# Designing a minibinder against a CENP-V/GFA domain-containing protein

The target is a CENP-V/GFA domain-containing protein from Pleosporineae.

Target sequence: MTDPAPTKPPLPVFDPQNCQTYPASCHCGIVQYSVLLSPPLAESKVVSCNCSICTRNGYLLVYPERSQLQVKSGEEMLRGYSFGRKRNLHRFCGSCGSAVWFDPRMAEFGDAPPDLLGVNVRMLHGVKVEELDVVHVEDTNL

Starting minibinder: GEAELQAAIAEARRKMLAKRRAVWERYQASKARGDPDAPDSMSEREYQWETFLVNLQFNFRRNRLEEEAERQ

The predicted pose of the binder on its target:
């Protein structure tokens, strides 16, 4: 009994005493939303993925639970793009093209909870990209 | 074909699980020693983060394999 059955990964503990809500929008401002992060962004590790869509969109990603993202207005302008086996739904503004987040549709594909989104921090207001703790993640070592 | 894709995904999953086990074993050894200055020291938060990254690497690998299979 030396190896636990990894049916669900451990996750960072959400700490309501160490969290922050960030206003966010697409460039044209039609899509307005908020993202609750624990820890706050300045204390978070931010993921840069080398896959082609992440590279082309310039994603800098955090992975909050679905309930931590709230659309305030402009939901009707959100479009979706999926490719391959259509696991990921990449959301973008139909007016300005801003890539806002992607939904890996974890429940639909039977992935273990929690139900996460990949949120592009470039859309959060007041983000200084040069100050982020960016971790580069590659799939080539598997 | 489809069988080759599923075999590649299964291999990537086996490698992911092996990496998770290694992270877990390092964490258990670190707890048992109780020396935060040791080179193999690992906090609970570091364990959670490394495990999350290993899972994320598998998801990225699976996505790439599926994308390549669509293009032939």

Every structure and outcome here comes from computer prediction, with nothing measured at the bench.

## 1. F58S and E70Q

As a result of F58S and E70Q, predicted affinity drops sharply. Both sit on the binder's second helix, where F58 rests against target L142 and E70 against target G84. The mutant has no reliable modelled pose. Losing the aromatic ring or the negative charge could be responsible, but this pairing cannot separate them.

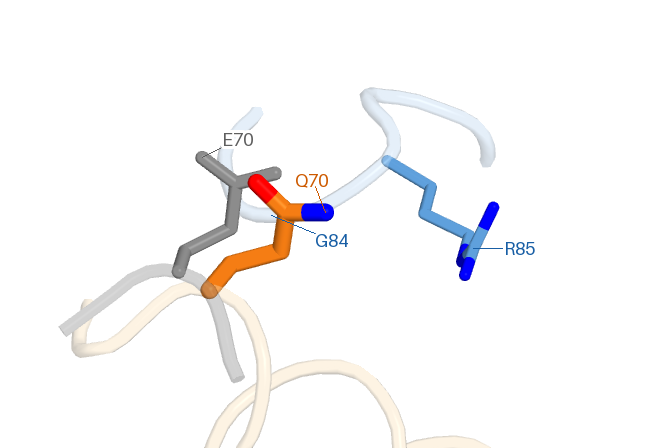
E70Q beside target G84 and R85, with the old side chain in gray, the new one in orange and target residues in blue. Dashes in these pictures mark polar contacts in a single prediction; the discussion ignores those that don't recur across predictions.

## 2. L56Y

If you make L56Y in this binder, predicted binding goes down. The leucine, midway along helix 2, contacts target V47 and Y63. Tyrosine hydrogen-bonds to Y63 and reaches target C49 and V137, but leaves V47. Nearby, binder Q57 loses its hydrogen bond to the target's E138 backbone, and binder F60 loses V137. The larger ring may be displacing its neighbors. The starting design remains the current lead.

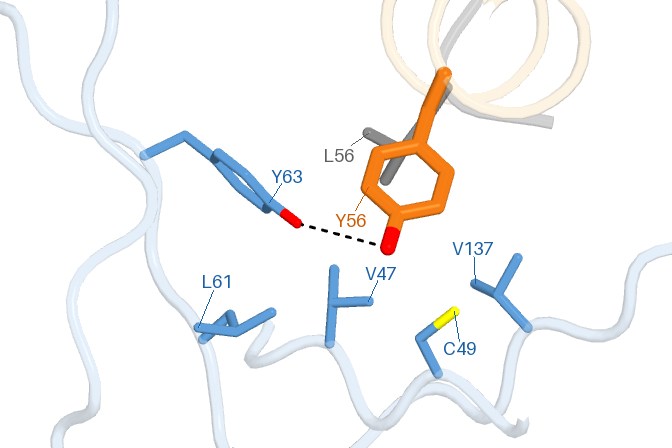
L56Y with target V47, C49, L61, Y63 and V137.

## 3. R61Q

What happens to predicted binding with R61Q is that it goes up. On helix 2, the arginine touches target D139 and L142 and forms a salt bridge with D139. Glutamine gives up that bridge, keeps touching both residues and hydrogen-bonds to the L142 backbone. Binder L53 also picks up target V135. A shorter, neutral side chain may fit the target's C-terminal tail more comfortably. This mutant becomes the current lead.

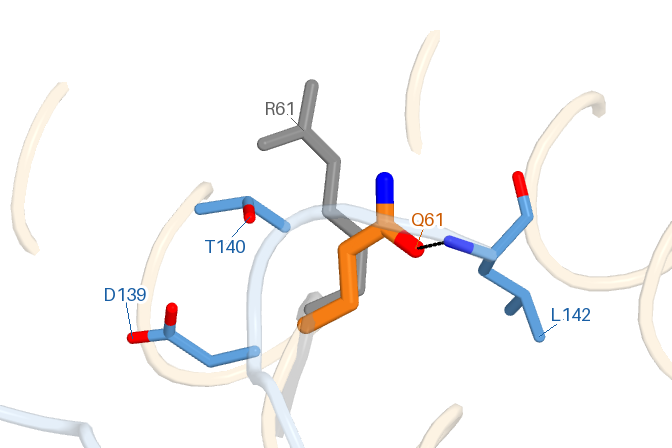
R61Q with target D139, T140 and L142.

## 4. Q61H

With Q61H, predicted affinity holds about steady. Histidine still touches target L142, and its hydrogen bond goes to the backbone of target D139 instead of L142. The position seems content with either medium-sized polar residue that can engage the tail's backbone. The current lead keeps Q61.

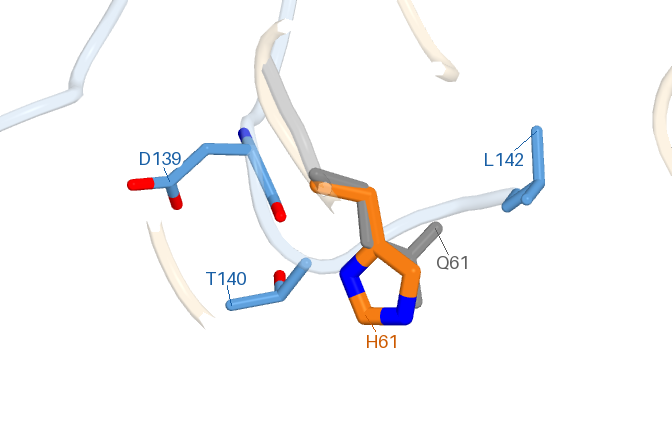
Q61H with target D139, T140 and L142.

## 5. F52V

Make F52V, and predicted binding falls steeply. The phenylalanine on helix 2 lies against target Y63 and L116, whereas valine makes no lasting contact. Farther away, binder K19 and Q57 both lose target L142. Valine is hydrophobic too, but is probably too short to reach this patch. F52 stays.

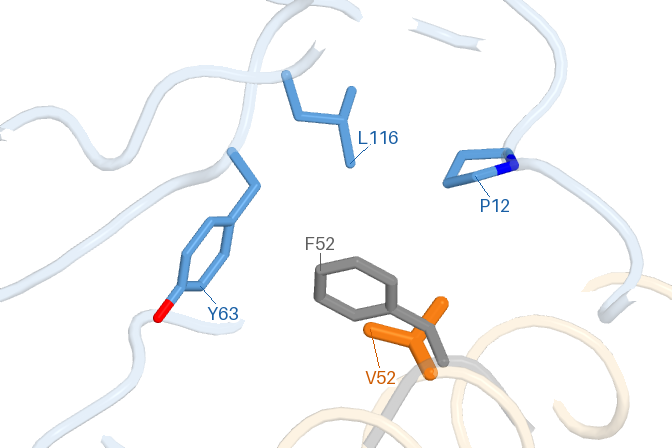
F52V with target P12, Y63 and L116.

## 6. W24Y and E70W

What W24Y and E70W do to predicted binding is raise it. On helix 1, tyrosine keeps the tryptophan's contacts with target A5 and P6. At the end of helix 2, W70 gives up the glutamate's salt bridge with target R85, retains target G84 and adds target F83. That aromatic pairing is a plausible source of the gain, though neither substitution is tested alone. Both enter the current lead.

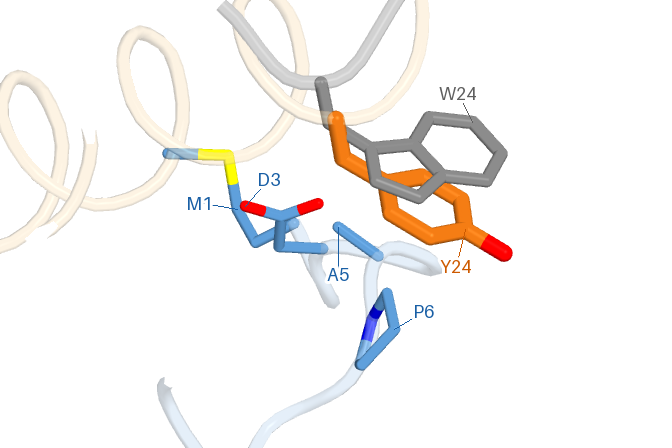
W24Y with target M1, D3, A5 and P6.

## 7. E66K

As a result of E66K, predicted affinity plunges. Late in helix 2, E66 lies against target R85 and R87 and forms a salt bridge with R87. With lysine there, the complex cannot be modelled with confidence. A positive charge facing these arginines likely turns attraction into repulsion, so E66 stays.

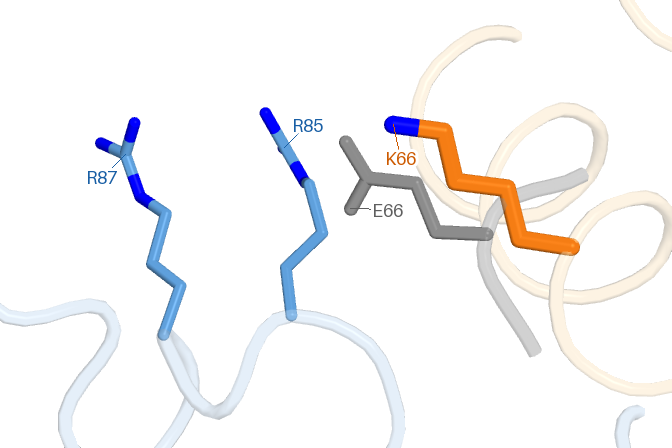
E66K with target R85 and R87.

## 8. R62K

If you make R62K, predicted binding goes far down. The arginine on helix 2 sits against target R87 despite their like charges. Lysine has no stable target contact, and binder E66 loses its salt bridge to R87 as well. Arginines can stack their flat guanidinium groups, which lysine cannot imitate, and such stacking may position R87 for E66. The current lead keeps R62.

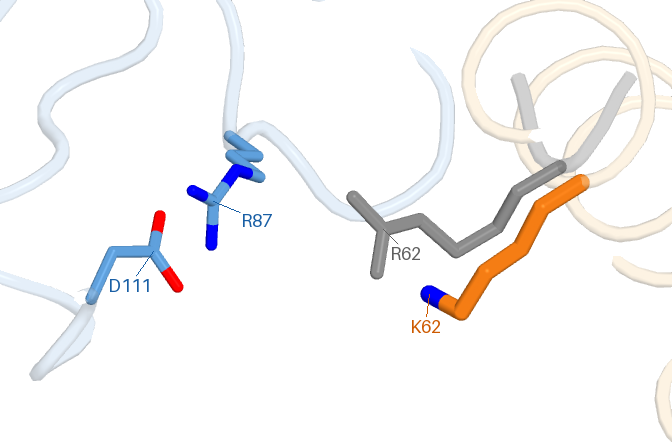
R62K with target R87 and D111.

## 9. W49D

What happens with W49D is that predicted binding improves. The tryptophan, early in helix 2, contacts target K45 and V135, while aspartate only grazes K45. Elsewhere, binder R45 gains target P39, binder F52 gains target L116 and binder Q61 gains target D139. Removing bulk may let the helix settle, and a negative charge may suit the nearby lysine, though no salt bridge appears. D49 joins the current lead.

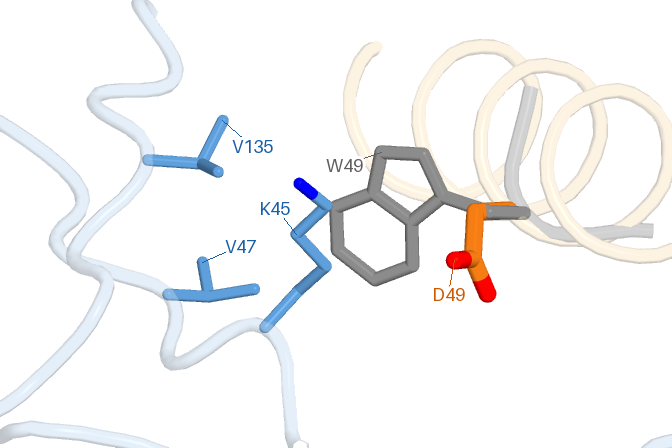
W49D with target K45, V47 and V135.

## 10. Y24F and F52H

Together, Y24F and F52H cause a large decrease in predicted affinity. Binder Y24 lies along target D3 through P6, and binder F52 against target Y63 and L116. The mutant yields no trustworthy pose. A smaller, more polar ring at 52 is a reasonable suspect given F52V, but the missing hydroxyl at 24 could also matter. Neither substitution is kept.

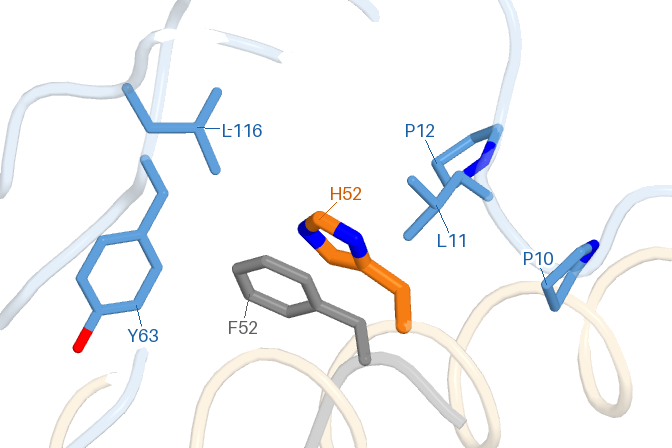
F52H with target P10, L11, P12, Y63 and L116.

## 11. Q48I and Q57S

If you make Q48I and Q57S, both on helix 2, predicted binding weakens. Isoleucine touches target P10 just as glutamine does. Binder Q57 contacts target V137 and L142 and hydrogen-bonds to the E138 backbone, but serine only brushes them. Binder R20 and Q61 also lose hydrogen bonds to the target backbone. Serine's short reach is the likelier cause, although the pair leaves that unproven. The current lead is unchanged.

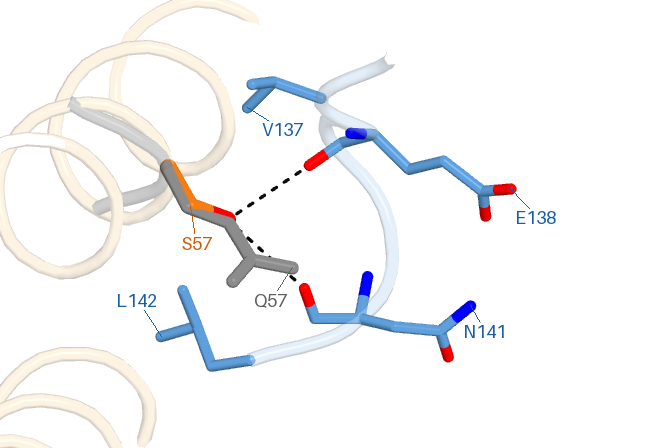
Q57S with target V137, E138, N141 and L142.

## 12. F52Y

What F52Y does to predicted binding is lower it drastically. It adds just a hydroxyl to the binder ring that meets target Y63 and L116, yet no dependable pose emerges. Alongside the valine and histidine mutants, this suggests a snug site that needs a full-sized, nonpolar ring. F52 stays again.

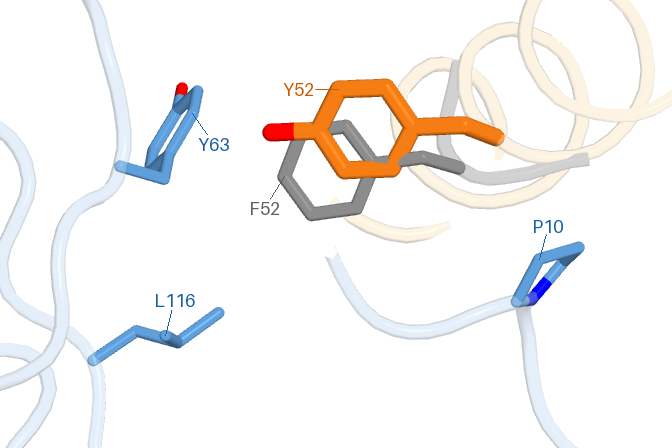
F52Y with target P10, Y63 and L116.

## 13. E67M

As a result of E67M, predicted affinity decreases sharply. Near the end of helix 2, the glutamate touches target F83 and hydrogen-bonds to target S52. Methionine keeps F83 but loses that bond, and binder Q61 loses its own to the target's L142 backbone. The polar tip appears to supply something that hydrophobic contact cannot replace. E67 is retained.

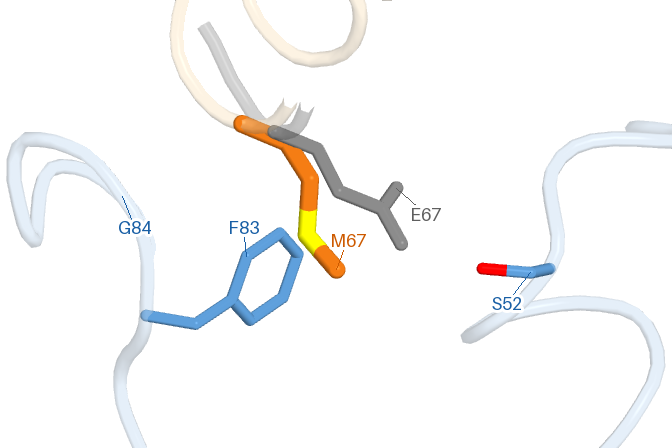
E67M with target S52, F83 and G84.

## 14. E25R and R64K

Make E25R and R64K, and predicted binding goes down. On helix 1, E25 hardly reaches target T2, while arginine forms a salt bridge with target D3. On helix 2, R64 contacts target D139 and T140 and hydrogen-bonds to the D139 backbone. Lysine forms a salt bridge with D139 but loses that backbone bond and T140. Binder F58 and Q61 lose tail contacts too. The new bridges may not make up for a looser hold on the tail, though neither substitution can be singled out. Both are dropped.

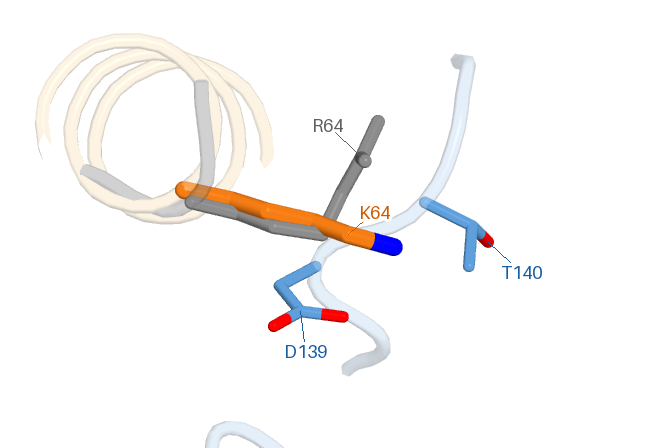
R64K with target D139 and T140.

## 15. A12L

What happens to predicted binding with A12L is that it declines. The alanine on helix 1 only skims target L142, and leucine makes fuller contact. Binder Y24 and Q61 even gain hydrogen bonds to the target backbone. These contacts do not explain the decline. The current lead keeps A12.

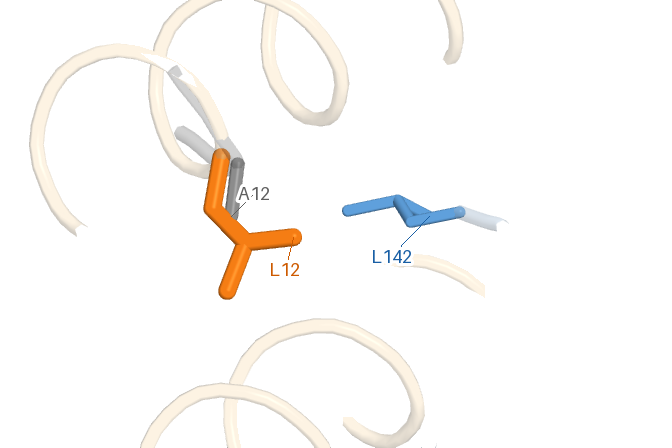
A12L with target L142.

## 16. Q48V

With Q48V, predicted affinity is essentially unchanged. Valine touches target P10 as the binder's glutamine does, although binder R20 loses its hydrogen bond to the target's T7 backbone. This tolerance adds to the suspicion that Q57S drives the loss in mutant 11, without proving it. Q48 stays.

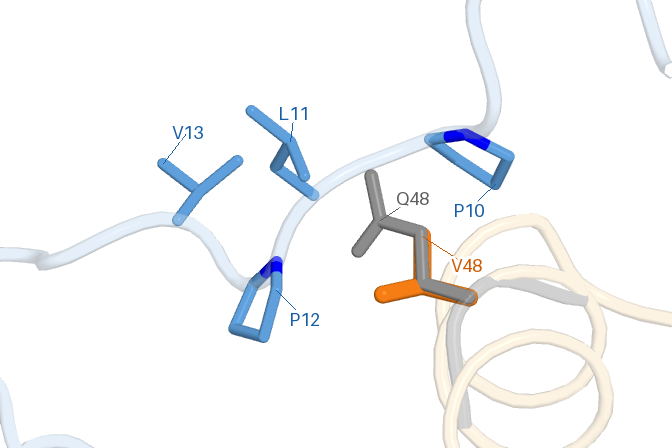
Q48V with target P10, L11, P12 and V13.

## What this target wants

The best design carries W24Y, W49D, R61Q and E70W. It has a confidently modelled interface and is predicted to bind far better than the starting design.

Final minibinder: GEAELQAAIAEARRKMLAKRRAVYERYQASKARGDPDAPDSMSEREYQDETFLVNLQFNFQRNRLEEEAWRQ

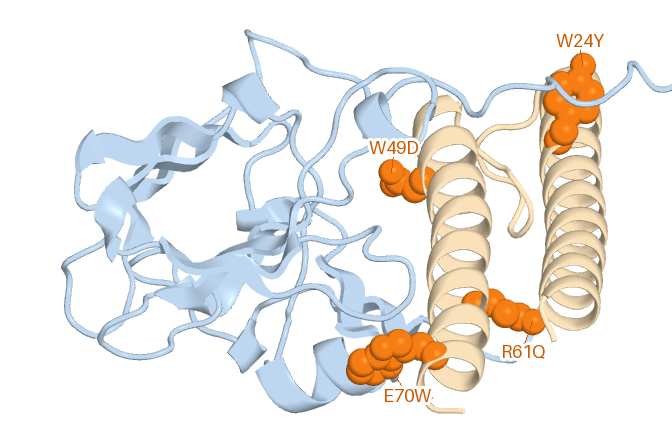
The final complex, with the target in pale blue, the binder in pale orange and side chains that differ from the start as orange spheres.

The predictions favor a binder whose second helix carries most of the interface. At its center, they want phenylalanine at 52 against target Y63 and L116, and leucine rather than tyrosine at 56. Farther along, they favor R62 and E66 facing target R87, and E67 hydrogen-bonded to target S52.

Along the target's C-terminal tail, they favor backbone hydrogen bonds from glutamine or histidine at binder position 61, and probably from Q57 and R64. Binder Y24 on the target's N-terminal stretch and W70 against target F83 are favored as a pair. Aspartate is preferred to tryptophan at binder position 49, while 48 accepts glutamine or valine.

Avoid shrinking the binder's F52 or making it polar, putting lysine at 62 or 66, or giving up the polar tip at 67. Be wary of added bulk at 12 and 56, where new contacts still come with weaker predicted binding.